# Side-chain swaps in a nanobody against a YodL-like protein

The target was a YodL-like protein from Bacillales, possibly a single domain of the full protein.

Target sequence: MLKELTRIKRREYDVTIFQTPEFRGKKGFQQVYRLNVEALTHEECLESVFRKFNVHDRIPGDFDGRFISTGDILYIDEGRRGQFYYQLKPGGWEEVNRIHIR

The site consisted mostly of loops, alongside a helical stretch, and mixed aromatic side chains with polar and charged ones. The binder was a 121-residue nanobody.

Starting sequence: EVQLVESGGGLVQPGGSLTLSCAASGFTISFYLLAWYRQAPGKKRELVAGITAFSVTFYADSVKGRFTISRDNAKNSVYLQMNSLRAEDTAVYYCAARDASQTMNGWTKYWGQGTLVTVSS

The two are predicted to dock like this:
């Protein structure tokens, strides 16, 4: 009897990048860019965005934010499946409440 | 005058190790994204490793687990520890610095002159 393997499908995530107006600012986050990212998981998605916006050759020409670094927030909108906010900390991405971007 | 000066390159056998150093002068690296790039003959310059102003690191897939980037703001320097070296790591290695406190409109980028790493038996 053969076991059926559950296939994990890559999904297209709707990602929005939030940064404060001032470097090292703590509040007043603004949307600086929005893109779709193909990934298997939120973890892969967040890492893919971090790499893209810290490698000079990969940064979109219409991007006018800062390099993604500690304190920045990525928003993943999965519609009815939920809205997820992640803030970059020294140890990695940490899910945070929507209030953090006010 | 702004300068980035790489050192530590040389000839090493496969499986060996080297530490590259990059010393900055004319500016303070504290709020700079620092990176190592490399260029082998006939190839495009490629990212090797980067470290943000807050010490978050990232690596090219080809070097992850073998190379470690670090920074020492007190010495105004960035380092690349290279372990388990392979022939394909042979290249000129460049240090780069970019002001992480500015948006892309105000962005200034500095490059070093490069240091040669040769991995051969």
């Amino acid at each position: 009897m053969l076991k059926e393997l559950t296939r994990i499908k890559r999904r297209e995530y709707d990602v929005t990048i939030f940064q404060t107006p001032e470097f090292r600012g703590k509040k007043g986050f603004q949307q600086v860019y929005r893109l779709n990212v193909e990934a298997l998981t939120h973890e892969e998605c967040l890492e893919s965005v971090f790499r893209k916006f810290n490698v000079h050759d990969r940064i979109p020409g219409d991007f006018d934010g800062r390099f993604i670094s500690t304190g920045d927030i990525l928003y993943i909108d999965e519609g009815r499946r939920g809205q997820f906010y992640y803030q970059l900390k020294p140890g990695g991405w940490e899910e945070v409440n929507r209030i953090h971007i006010r | 005058e702004v300068q980035l000066v790489e050192s530590g390159g040389g000839l090493v056998q496969p499986g060996g190790s080297l530490t590259l150093s990059c010393a900055a002068s004319g500016f303070t690296i504290s709020f700079y994204l620092l990176a190592w790039y490399r260029q082998a003959p006939g190839k495009k310059r490629e990212l090797v490793a980067g470290i943000t102003a807050f010490s978050v690191t990232f690596y090219a897939d080809s070097v992850k687990g073998r190379f470690t980037i670090s920074r020492d703001n007190a010495k105004n320097s960035v380092y690349l520890q290279m372990n388990s070296l392979r022939a394909e790591d042979t290249a000129v290695y460049y240090c780069a610095a970019r002001d992480a406190s500015q948006t892309m409109n105000g962005w200034t980028k500095y490059w070093g002159q490069g240091t040669l790493v040769t991995v051969s038996s």

All structures and binding changes here were computed predictions, with nothing measured at the bench. Each variant made one swap in the template, the best design up to that point. Numbering is sequential along each chain and follows no antibody scheme.

## F54D

Phe54, in the binder's CDR2, lay against the target's Phe23, Arg24 and Thr70. Swapping it for aspartate helped predicted binding. Asp54 gave up Phe23 but formed a salt bridge with Arg24 and a hydrogen bond to Thr70, suggesting that polar partners suited this spot better than a ring did. This variant became the template.

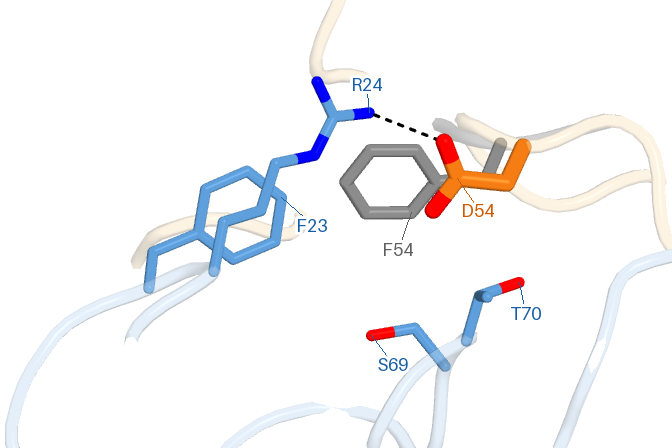
F54D, with the old side chain in gray, the new one in orange, and target Phe23, Arg24, Ser69 and Thr70 in blue. These views use one predicted model apiece and draw its polar contacts as dashes; the text follows the consensus of the predictions, so the two can differ.

## M104I

In CDR3, Met104 nestled among target Ile59, Phe63, Arg66 and Phe67, with a main-chain hydrogen bond to Gly65. The verdict on isoleucine was reduced binding in the model. Ile104 kept the hydrogen bond but lost Arg66 and Phe67, probably because a shorter, branched side chain could not span the patch. Methionine stayed.

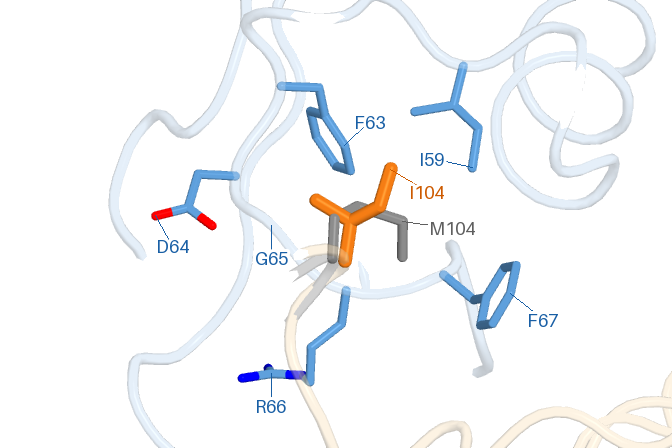
M104I among target Ile59, Phe63, Gly65, Arg66 and Phe67.

## D54S

Serine replaced the binder's Asp54, the partner of target Arg24 and Thr70. Predicted affinity worsened sharply, and the nanobody could no longer be placed reliably. Serine has neither aspartate's charge nor phenylalanine's packing surface, so it may have lacked both ways of engaging this spot. Aspartate was retained.

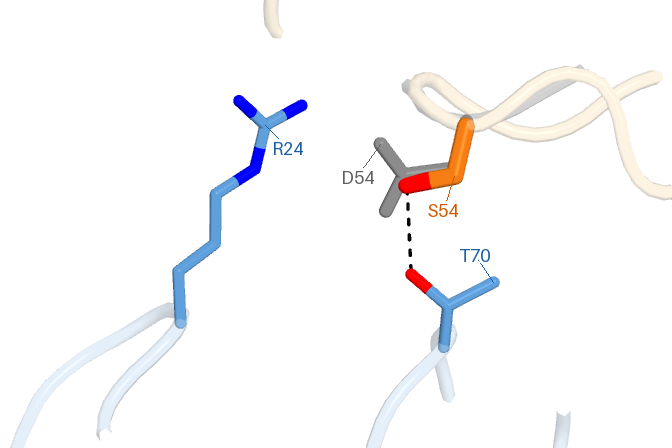
D54S beside target Arg24 and Thr70.

## R98F

Arg98 in CDR3 rested on the target's His56 and Phe67. In the model, phenylalanine here made the binder much stickier. Phe98 touched the same residues, and the binder's Met104 gained packing against target Gly65. A neutral ring plausibly fitted these aromatic neighbours better than a flexible, charged chain. The swap was carried forward.

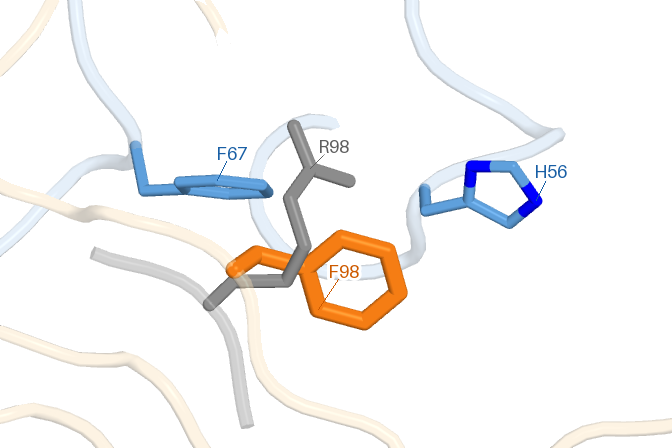
R98F with target His56 and Phe67.

## T52L

Thr52 in CDR2 contacted target Phe50. Changing it to leucine amounted to a predicted setback. Leu52 still reached Phe50, but the binder's Val56 no longer did, as though the larger side chain had crowded out its neighbour. The template kept threonine.

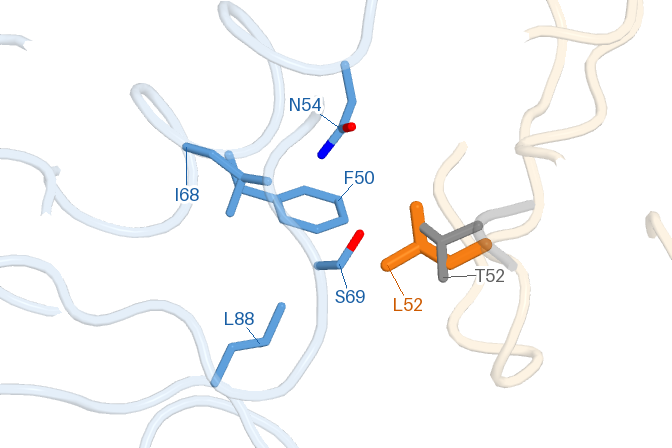
T52L near target Phe50, Asn54, Ile68, Ser69 and Leu88.

## A100E

Ala100 in CDR3 only grazed target Phe23, Arg66 and Phe67. Glutamate here hurt predicted binding badly, leaving no trustworthy arrangement of the complex. There may have been too little room for a long, charged group beside the two rings, so alanine's sparse contacts need not have meant free space. The swap was dropped.

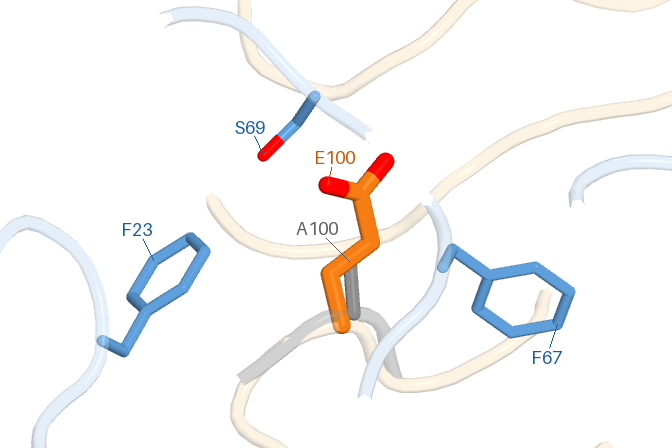
A100E laid onto the template's pose, with target Phe23, Phe67 and Ser69.

## F58N

The ring of Phe58 in CDR2 leaned on target Phe50 and Asn54. For asparagine, the computed verdict was greatly reduced binding. No dependable complex emerged, but a small amide would presumably be a poor replacement for a broad nonpolar face against this helical stretch. Phe58 remained.

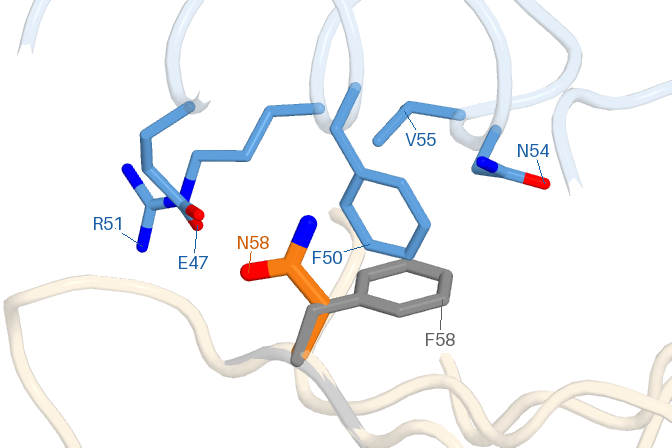
F58N superimposed on the template's pose, with target Phe50, Arg51, Asn54 and Val55.

## V56L

Val56 in CDR2, whose only packing partner was target Phe50, was lengthened to leucine. Predicted affinity improved. Leu56 held on to Phe50 and also reached target Thr70, Leu88 and Pro90, while the binder's Phe58 picked up target Val55. The extra length seemed to cover a largely hydrophobic surface beyond valine's reach. Leu56 joined the template.

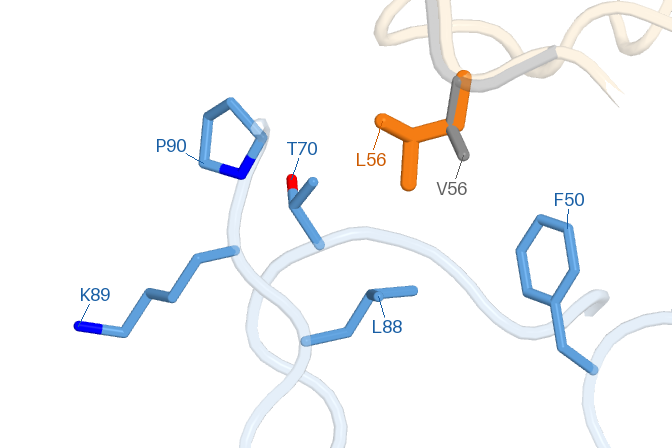
V56L among target Phe50, Thr70, Leu88 and Pro90.

## F98R

With Leu56 in place, the binder's Phe98, lying against target His56 and Phe67, was returned to arginine. This rendered the modelled binder less sticky. Arg98 met the same partners, again suggesting that the chemistry of the contact mattered more than its mere presence. Phenylalanine stayed.

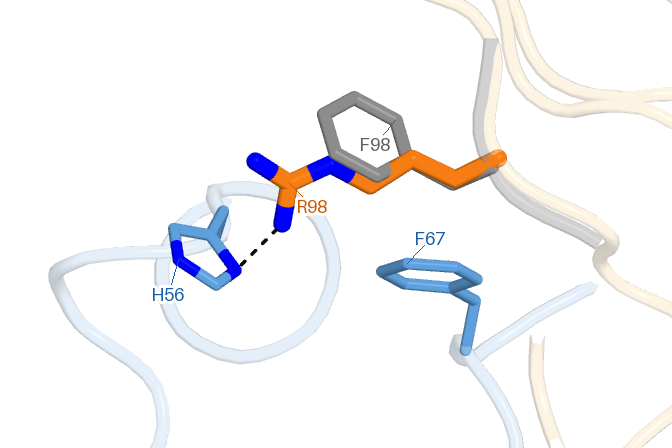
F98R beside target His56 and Phe67.

## N105R

Asn105 in CDR3 sat against target Asp64 and hydrogen-bonded to it through both backbone and side chain. Arginine came out as a neutral change in the prediction. It kept the packing and backbone bond while trading the side-chain bond for a salt bridge, whose benefit may have been offset by the cost of ordering a long side chain. The template was unchanged.

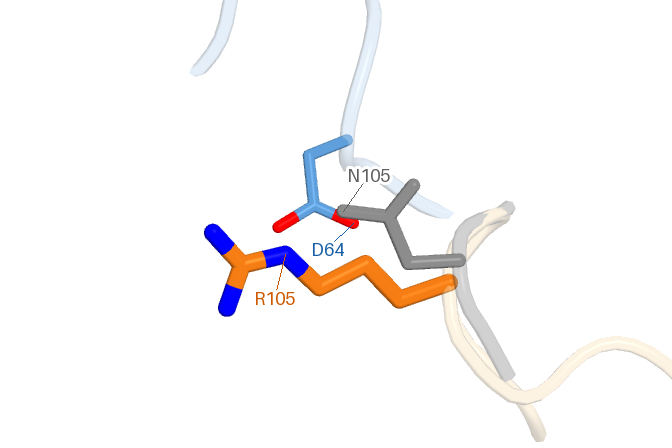
N105R with target Asp64.

## N105H

The same Asn105, with its hydrogen bonds to target Asp64, was changed to histidine. This made no appreciable difference to predicted binding. His105 still touched and hydrogen-bonded to Asp64, although the backbone bond was gone. The position apparently accepted several polar partners for that carboxylate, and asparagine was kept.

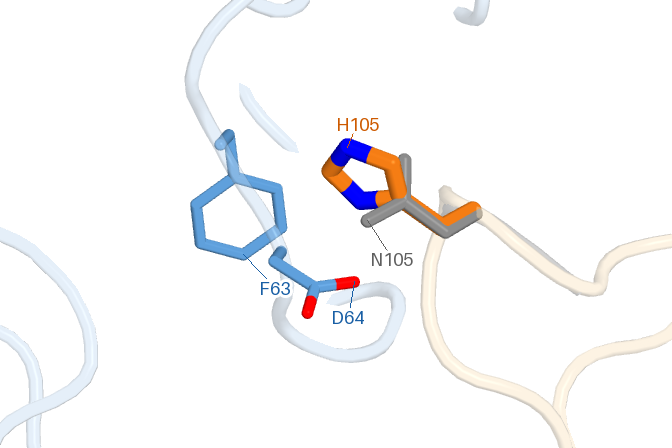
N105H near target Phe63 and Asp64.

## W107L

In the current template, Trp107 of CDR3 packed against target His56 alone. The verdict on leucine was improved binding in the model. Leu107 settled on target Phe67 instead, and the binder's framework Tyr37 gained a hydrogen bond to target Asp57. Removing the bulky indole may have let the surfaces fit more closely. This variant became the template.

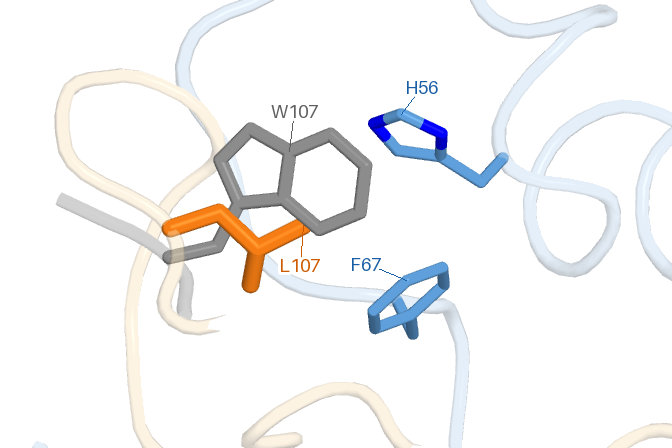
W107L with target His56 and Phe67.

## F31E

Glutamate replaced Phe31 of CDR1, which had touched target Phe23 and Arg24. Predicted affinity was maintained. Glu31 kept the Phe23 contact but lost Arg24, forming no salt bridge despite the opposite charges. The ring therefore seemed dispensable, though with nothing gained it stayed in the template.

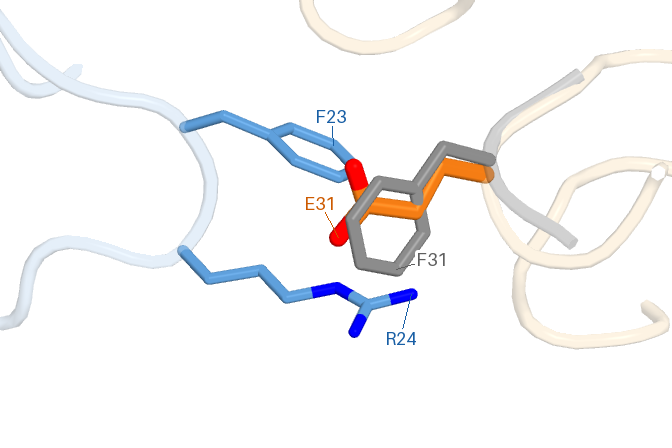
F31E beside target Phe23 and Arg24.

## Y59W

Tyr59 in CDR2 merely brushed target Arg51. Tryptophan left the modelled binder about as sticky as before. The larger ring made the same glancing contact, consistent with a position at the margin of the interface. Tyrosine was retained.

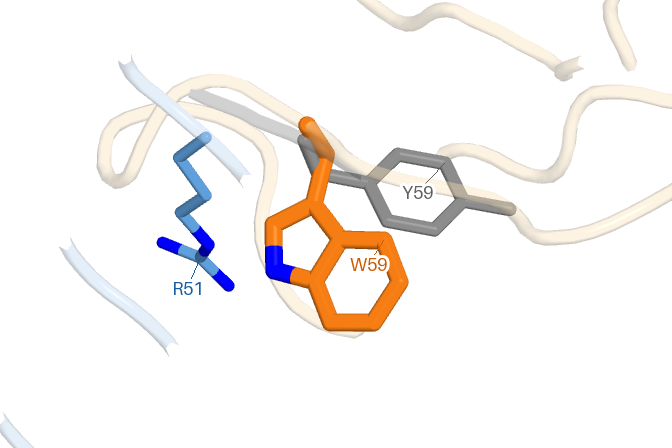
Y59W near target Arg51.

## F98I

Isoleucine took the place of the binder's Phe98 against target His56 and Phe67. The predicted result was a setback. Ile98 touched both residues, but the bond from binder Tyr37 to target Asp57 disappeared. Since arginine had also trailed phenylalanine, the position probably favoured a flat ring, and hydrophobicity alone was not enough. Phe98 was kept.

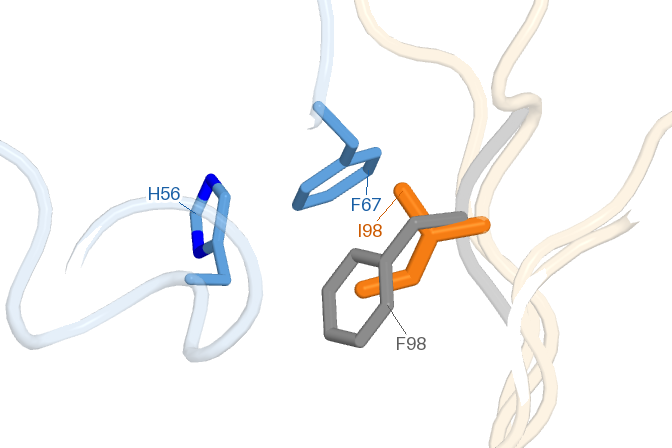
F98I with target His56 and Phe67.

## T103I

Thr103 in CDR3 lay along target Asp64 and Gly65, hydrogen-bonding to Asp64. Isoleucine severely hurt predicted binding, and no reliable binding mode remained to inspect. Exchanging a hydroxyl for nonpolar bulk next to a carboxylate was a plausible cause. Threonine stayed.

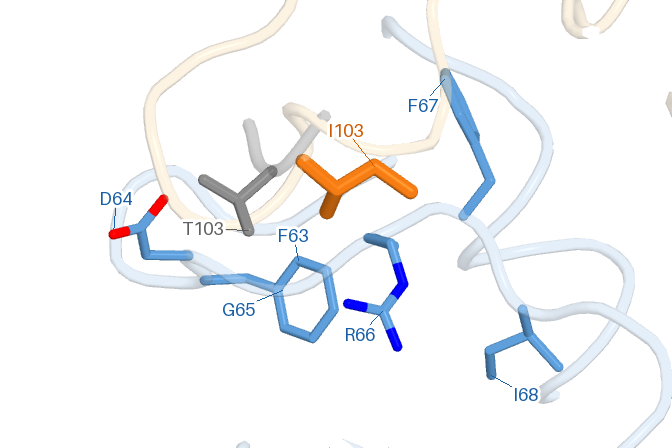
T103I laid onto the template's pose, with the target segment from Phe63 to Ile68.

## The resulting design and what the target favours

The best design of the series carried F54D, V56L, R98F and W107L, and its predicted binding was far better than that of the start.

Final sequence: EVQLVESGGGLVQPGGSLTLSCAASGFTISFYLLAWYRQAPGKKRELVAGITADSLTFYADSVKGRFTISRDNAKNSVYLQMNSLRAEDTAVYYCAAFDASQTMNGLTKYWGQGTLVTVSS

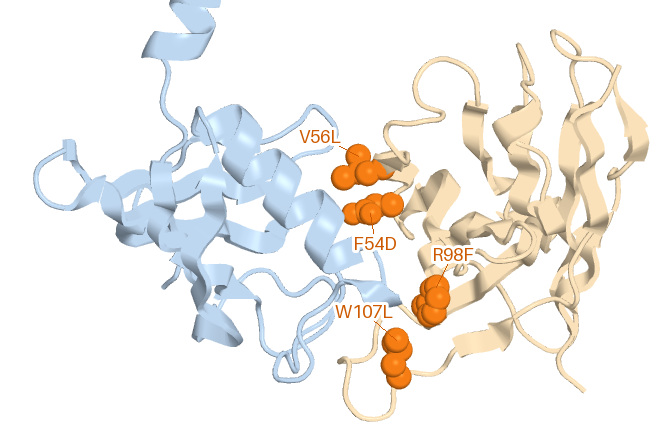
The whole final complex, with the target in pale blue, the binder in pale orange and the side chains that differ from the start as orange spheres.

In CDR2, the predictions favoured hydrophobic cover around target Phe50, supplied by Leu56 and Phe58, with a compact Thr52 alongside. They preferred aspartate at binder position 54. In the final complex it hydrogen-bonded to the side chain and backbone of target Thr70, although its earlier salt bridge to Arg24 was no longer present.

In CDR3, they favoured an aromatic ring at 98 against target His56 and Phe67, a long, flexible methionine at 104, and leucine over tryptophan at 107. Target Asp64 was well served by polar neighbours: threonine at binder position 103, and asparagine, arginine or histidine at 105. Binder positions 31 and 59 each tolerated the one swap tried.

The swaps most worth avoiding, by these predictions, were serine at 54, asparagine at 58, glutamate at 100 and isoleucine at 103. Extra bulk at 52 and a shorter, branched chain at 104 were also disfavoured, as was giving up the ring at 98.